# A minibinder against a Serratia YcgJ family protein

The target was a YcgJ family protein from Serratia, or possibly one domain of it.

Target sequence: MSTRQWISRAGWRRGCLFFCVALGVTGAAAAANETALFFPDETPHVVCDATAGFCADAQGISFGLTALYLGAPAQDALLSRLAQAPMGALKRFTLSNGALCDSRLSACFTDASAQQRDVTLTRRLFGE

The site lay between target residues Asp57 and Lys91. A loop carrying Asp57, Gln59 and Ser62 led into helical segments that presented Phe63, Leu65, Gln75, Leu79 and Leu90, while a second loop supplied Ala83, Ala85 and Pro86.

Starting 63-residue binder: MEEITKEEFEFLKEAFRYEIKEFLKNGITEEDIEEFAKRYGLSRWPEDHLKEFLRSVLKEEKQ

The binder's helix 1 lay against the target's Phe63 and the polar loop before it, and helix 2 and its following loop covered the stretch from Gln75 to Ala83. All structures and changes in binding were computed, not measured. Each candidate was made from, and compared with, the baseline, meaning the best design up to that point.

## The contacts with Ala83 and Phe63

The E7M/W45L change was predicted to hurt binding severely. The binder's Glu7, in helix 1, had only grazed the target's Met87, whereas Trp45, in the loop after helix 2, had rested on Ala83. The candidate had no reliable docked structure. Losing the broad indole ring was a plausible cause, but the two substitutions could not be separated.

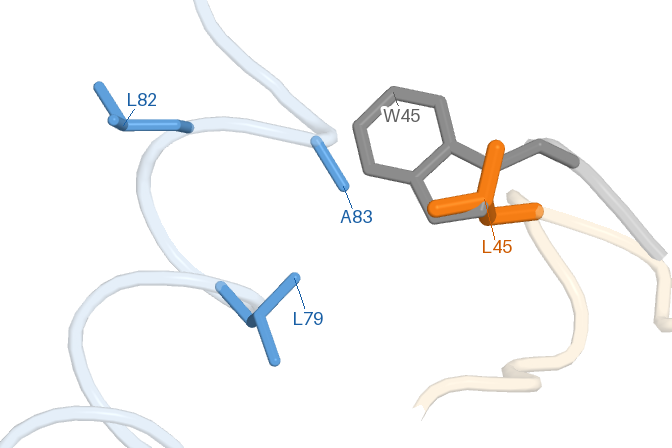
W45L, laid onto the earlier pose, near target Leu79, Leu82 and Ala83, with the old side chain gray, the new one orange and target residues blue. Dashes in these pictures mark polar contacts in a single prediction; the text counts only contacts that most of the models share.

The complex formed by the target and the A15G binder was likely about as tight as the baseline's. Glycine kept the backbone hydrogen bond from this helix 1 position to the target's Phe63, but lost alanine's packing against Phe63 and Leu90. The binder's Phe11 gained contact with Phe63, perhaps compensating for the missing methyl group. Alanine was retained.

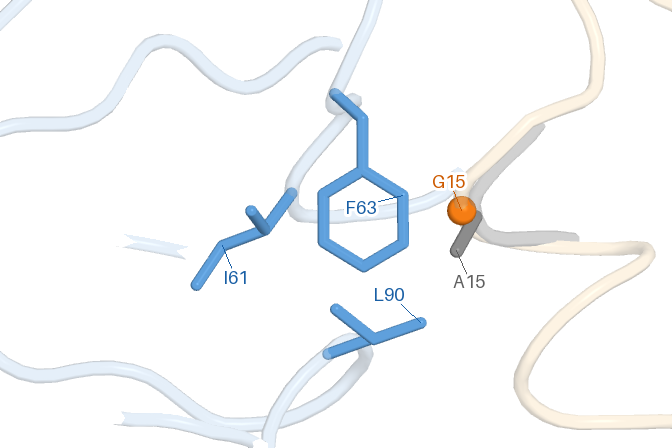
A15G beside target Ile61, Phe63 and Leu90.

## Helix 2 and its adjoining loop

Y40W, compared with the baseline, was predicted to reduce affinity for the target. The binder's Tyr40, in helix 2, had lain against the target's Gln75 and Leu79 and formed a hydrogen bond to Gln75. Tryptophan preserved the packing without that bond, and the binder's Trp45 additionally reached Leu79. Extra aromatic surface apparently did not replace a well-placed hydroxyl.

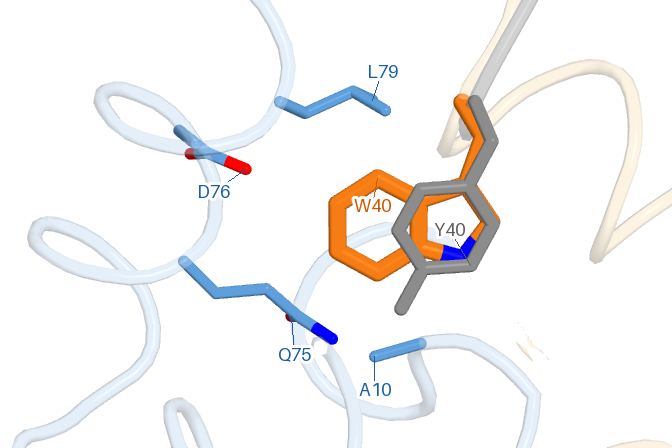
Y40W with target Ala10, Gln75, Asp76 and Leu79.

Introducing F36Q was expected to lower binding sharply. The binder's Phe36, also in helix 2, had no persistent contact with the target, yet the glutamine candidate could not be placed with confidence. Interface contacts did not explain this. The ring may have supported the binder's own hydrophobic core, a role that a polar amide fills poorly.

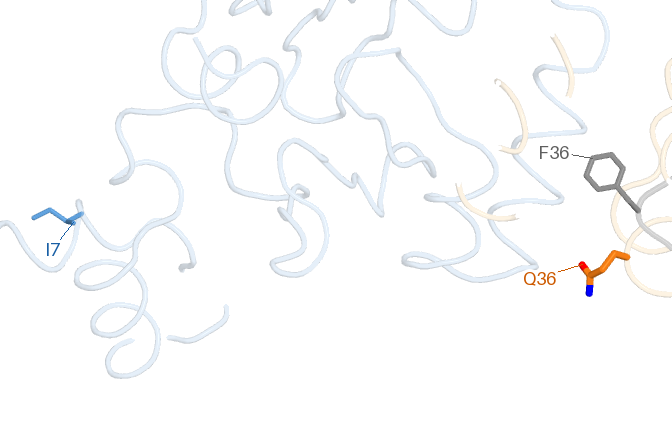
F36Q near target Ile7.

The E35K/R44P change was predicted to weaken binding. In helix 2, the binder's Glu35 had brushed the target's Ile7 and Ser8, and lysine made no lasting contact. Proline at loop position 44 lay on the target's Ala83, as arginine had. The binder shifted, bringing its Phe11 against the target's Pro86. Either the charge reversal or the stiffened loop could have been responsible.

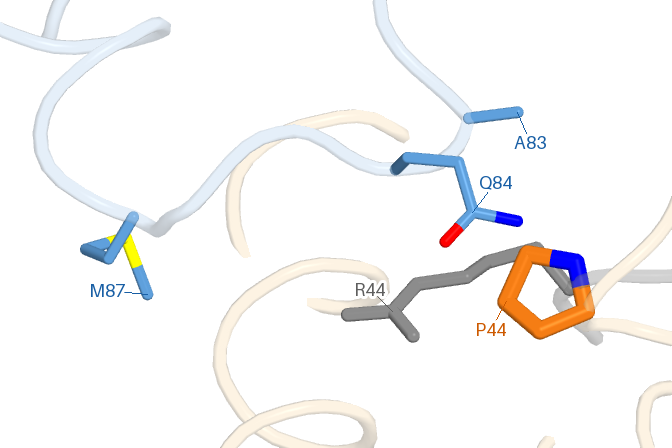
R44P with target Ala83, Gln84 and Met87.

With R44G alone, the complex was likely tighter than with the baseline. Glycine gave up nearly all of arginine's contact with the target's Ala83, but the binder settled into a new position. Its Phe11 now met the target's Ala85 and Pro86, and its Glu14 formed a hydrogen bond to Gln59. A smaller, more flexible loop residue may have let helix 1 seat better. This candidate became the baseline.

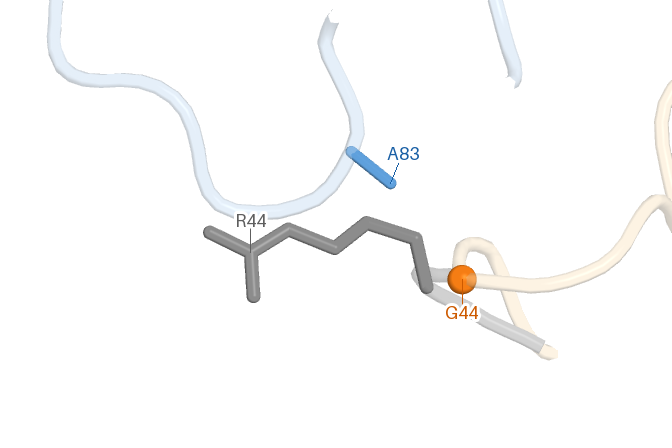
R44G near target Ala83, with the old binder laid onto the new pose.

## The face of helix 1

Y18E, relative to the new baseline, was predicted to reduce affinity greatly. The binder's Tyr18 had formed a hydrogen bond to the target's Asp57 and leaned on Ser62 and Leu65. With glutamate, no dependable pose emerged. Exchanging a hydrogen-bond donor for a negative charge beside an aspartate was a plausible liability, at least in this version of the binder.

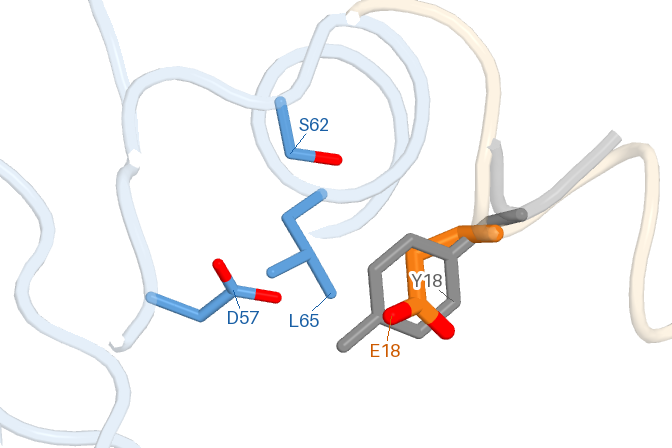
Y18E with target Asp57, Ser62 and Leu65.

Introducing E19P/E35K was expected to lower binding steeply, and the binder's placement became uncertain. Its Glu19 had accepted a hydrogen bond from the backbone of the target's Gly64, while Glu35 had no stable contact. Proline cannot make that side-chain bond and tends to break helices, making it the likelier culprit, although Lys35 was never tested alone.

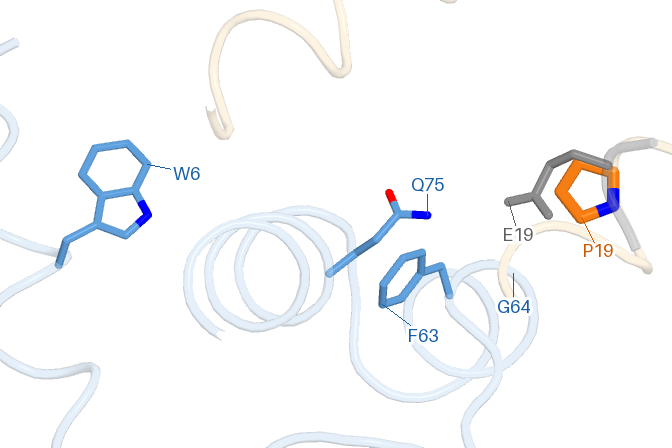
E19P with target Trp6, Phe63, Gly64 and Gln75.

The E14L/L42K change was predicted to help binding. The binder's Glu14 had packed against the target's Met87, Leu90 and Lys91, with a salt bridge to Lys91 and a hydrogen bond to Gln59. Leucine kept the packing and gave up both polar interactions. In the loop after helix 2, Lys42 lost leucine's contacts with the target's Asp76 and Leu79. Elsewhere, the binder's Thr29 and Asp32 came against the target's Arg4.

Leucine may have suited the largely nonpolar patch better than a carboxylate, which is costly to strip of water. Neither substitution was isolated, however, and both passed into the baseline.

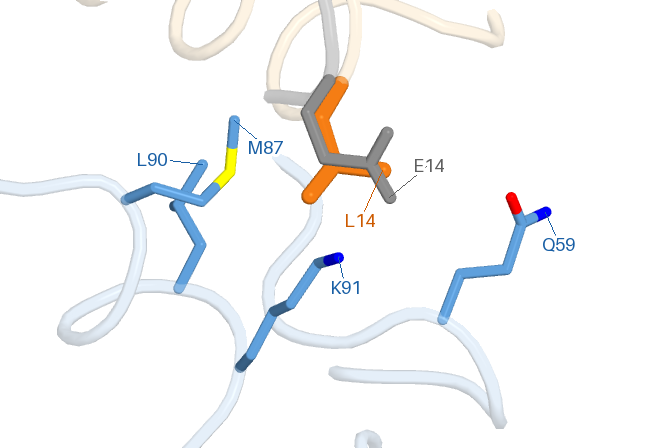
E14L with target Gln59, Met87, Leu90 and Lys91.

When Y18E was tried on this baseline, the complex was likely no different in strength. Glutamate still touched the target's Leu65, but lost tyrosine's contact with Ser62 and its hydrogen bond to Asp57, leaving two negative charges close together. The binder's Thr29 also left the target's Arg4. These contacts did not explain the tolerance, which suggested that the need for Tyr18 depended on the rest of the binder. Tyrosine stayed.

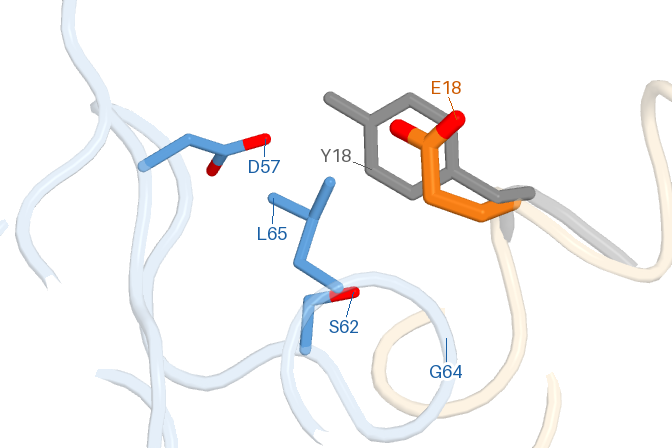
Y18E with target Asp57, Ser62, Gly64 and Leu65.

A15G, also revisited, was predicted to reduce affinity. As before, the backbone bond to the target's Phe63 survived while packing on Phe63 and Leu90 disappeared. This time the binder's Phe11 exchanged the target's Ala85 and Pro86 for Met87, and Asp32 parted from the target's Arg4. The methyl group seemed to matter more when its removal also cost neighboring contacts.

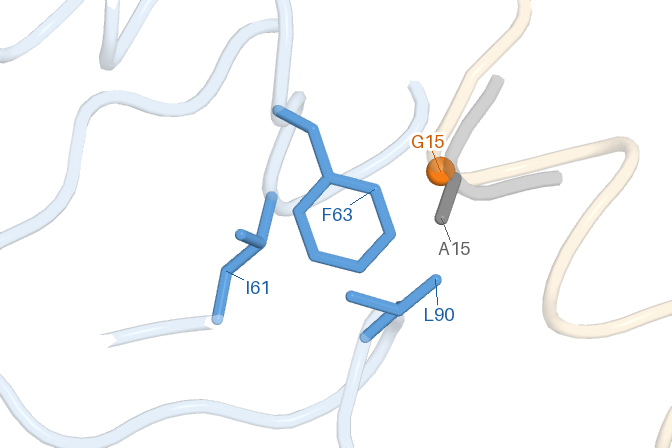
A15G with target Ile61, Phe63 and Leu90.

Introducing L14I/D32E was expected to lower binding. Isoleucine reached the target's Met87 and Leu90 but, unlike leucine, missed Lys91. In helix 2, Glu32 lost the salt bridge that aspartate had made with the target's Arg4 and scarcely touched it. The binder shifted, its Thr29 leaving Arg4 and its Phe11 meeting Met87. Both substitutions conserved chemistry, so shape or reach probably mattered at one position or both.

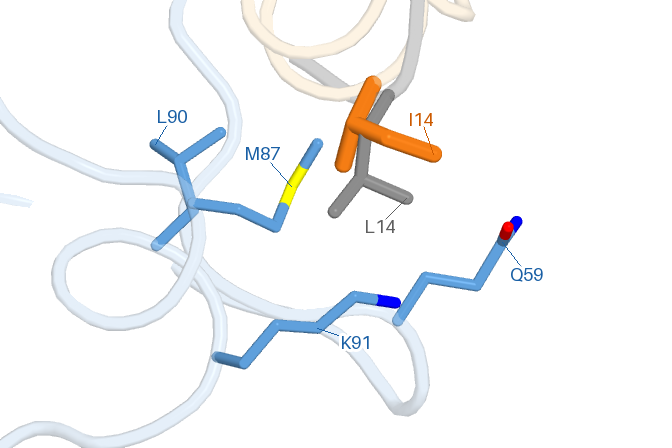
L14I with target Gln59, Met87, Leu90 and Lys91.

The F16M/F23Y change was predicted to hurt binding. The binder's Phe16 had packed against the target's Phe63, which methionine only skimmed. Further along helix 1, Tyr23 did not maintain phenylalanine's contact with the target's Trp6, and the binder's Asp32 lost Arg4. Two contacts between aromatic rings had faded together, so the cost could not be assigned to either.

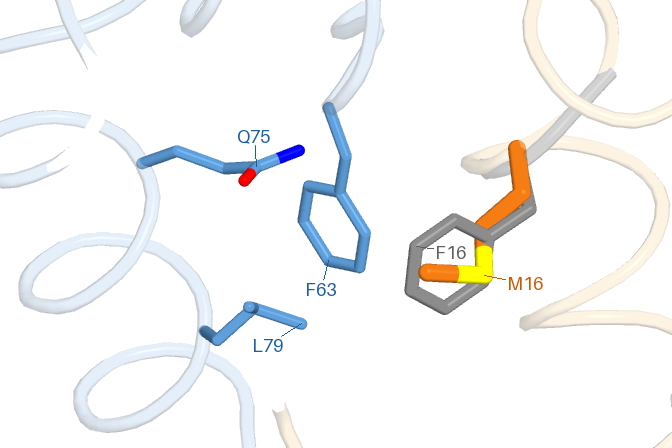
F16M with target Phe63, Gln75 and Leu79.

## The rim of the interface

The complex with the E10W/T29W binder was likely looser than the baseline's. Trp10, in helix 1, made only the glancing contact with the target's Met87 that glutamate had made. Trp29, in the loop before helix 2, lay against the target's Arg4 as threonine had, while the binder's Asp32 lost that contact. The two large rings found no new partners and may simply have added exposed hydrophobic surface.

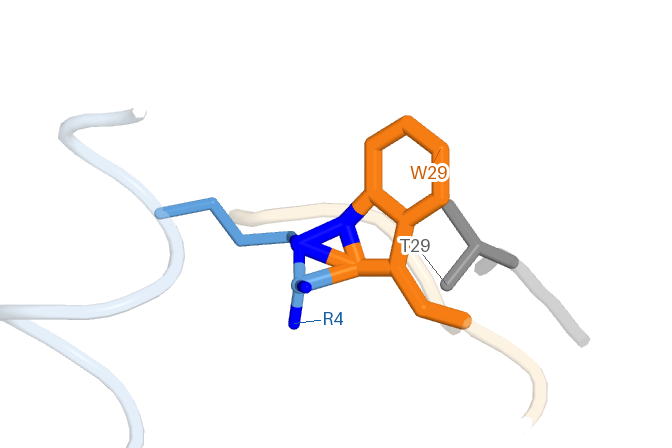
T29W beside target Arg4.

E2K, compared with the baseline, was predicted to preserve affinity. Neither glutamate nor lysine at the binder's N-terminal end engaged the target consistently. The binder's Thr29 and Asp32 both lost contact with the target's Arg4 at no apparent cost, suggesting that this peripheral patch contributed little. The substitution was not kept.

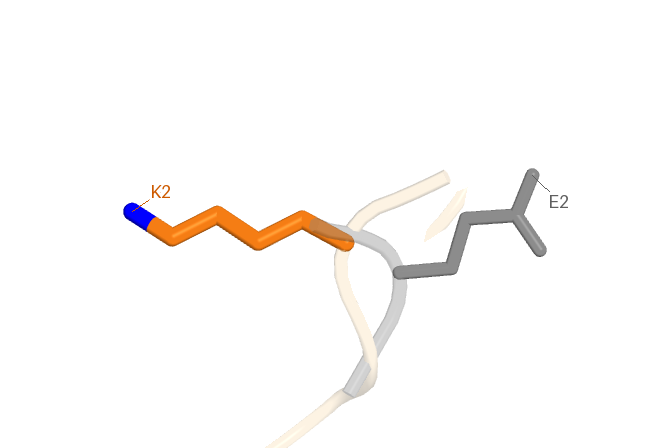
E2K, with no target residue close enough to be drawn.

## Helix 3 and the surface around Leu79

Introducing Y40M was expected to lower binding markedly. Methionine remained on the target's Leu79 but lost both tyrosine's packing and its hydrogen bond with Gln75. The binder's Phe11 left the target's Phe63, Leu82 and Ala85 for Met87. New contacts from the binder's Leu14 to Gln59 and from Trp45 to Phe63 evidently did not compensate. Together with Y40W, this suggested that position 40 benefited from both a ring and a hydroxyl.

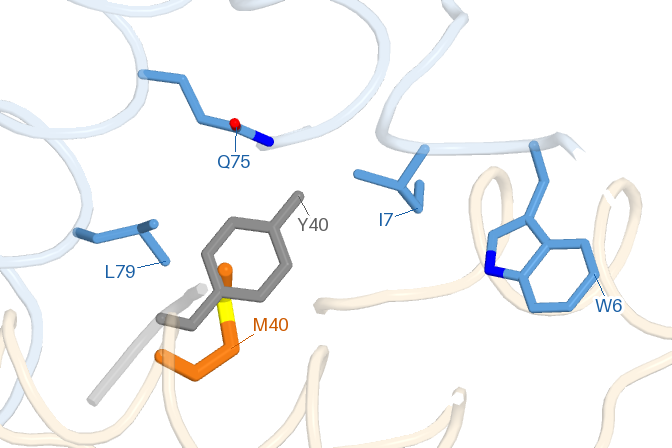
Y40M with target Trp6, Ile7, Gln75 and Leu79.

The S56N change was predicted to improve binding. Neither serine nor asparagine at this helix 3 position made a sustained contact with the target, and the binder's Thr29 and Asp32 again left the target's Arg4. The contacts offered no explanation, although an indirect effect on the binder's fold was possible. The candidate became the baseline.

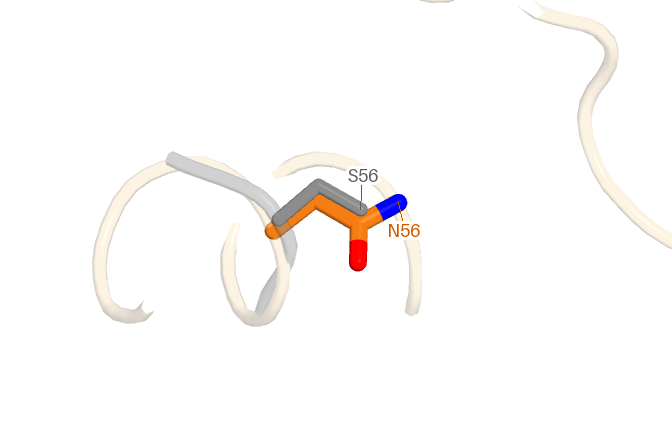
S56N, with no target residue near enough to be drawn.

The complex with the F16L/W45L binder was likely far looser than with that baseline. Leu16 still met the target's Phe63, as phenylalanine had. The binder's Trp45 had covered the target's Leu79 and Ala83 and formed a hydrogen bond to the Leu79 backbone, whereas leucine kept only Ala83. The pose moved, and the binder's Glu19 lost a hydrogen bond to the target's Gln75. Leucine lacks the indole's breadth and NH donor, and both candidates containing W45L fared very poorly, but each carried a second substitution.

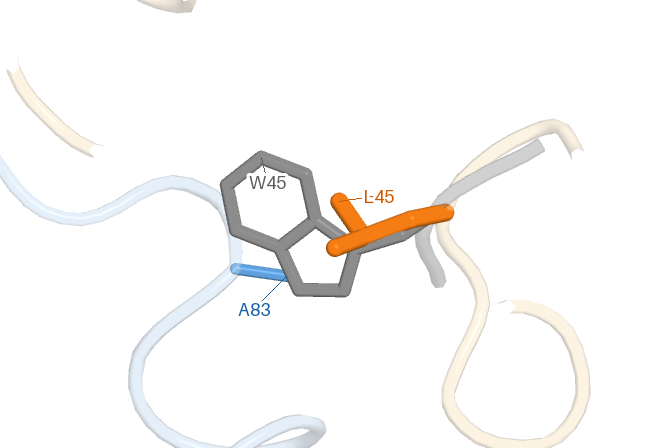
W45L near target Ala83, with the old binder laid onto the new pose.

## What the target favored

The best design combined E14L, L42K, R44G and S56N. Its interface was modelled with confidence, and it was predicted to bind far better than the starting binder.

Final sequence: MEEITKEEFEFLKLAFRYEIKEFLKNGITEEDIEEFAKRYGKSGWPEDHLKEFLRNVLKEEKQ

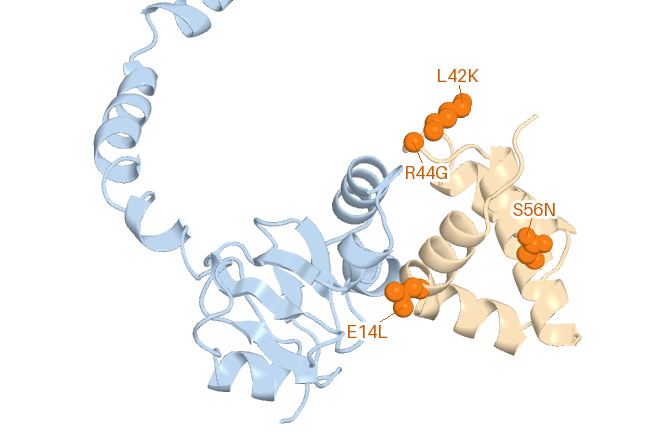
The final complex, with the target pale blue, the binder pale orange and side chains that differ from the start as orange spheres.

The predictions favored a nonpolar face on the binder's helix 1. Phe11 covered the target's Leu82, Ala85, Pro86 and Leu90, and Leu14 lay on Met87, Leu90 and Lys91. A small alanine at position 15 fitted against Phe63 and Leu90, with Phe16 also meeting Phe63. Polar side chains bordered this face. The binder's Arg17, never varied, paired with the target's Asp57 and bonded to the backbone of Gly60 and Ile61. Tyr18 also bonded to Asp57, though its importance depended on context, and Glu19 bonded to Gln75 and the Gly64 backbone.

Around the target's Gln75 and Leu79, the predictions favored aromatic side chains able to form hydrogen bonds. The clearest case was the binder's Tyr40, with less direct evidence for Trp45. They also favored glycine at loop position 44, Phe36 in helix 2 and, for unclear reasons, Asn56. They argued against replacing Tyr40, making position 36 polar or removing the Ala15 methyl group. Paired substitutions further cautioned against proline in helix 1, aliphatic replacements for Phe16 or Trp45, and bulky rings at the rim, where contact with the target's Arg4 appeared dispensable.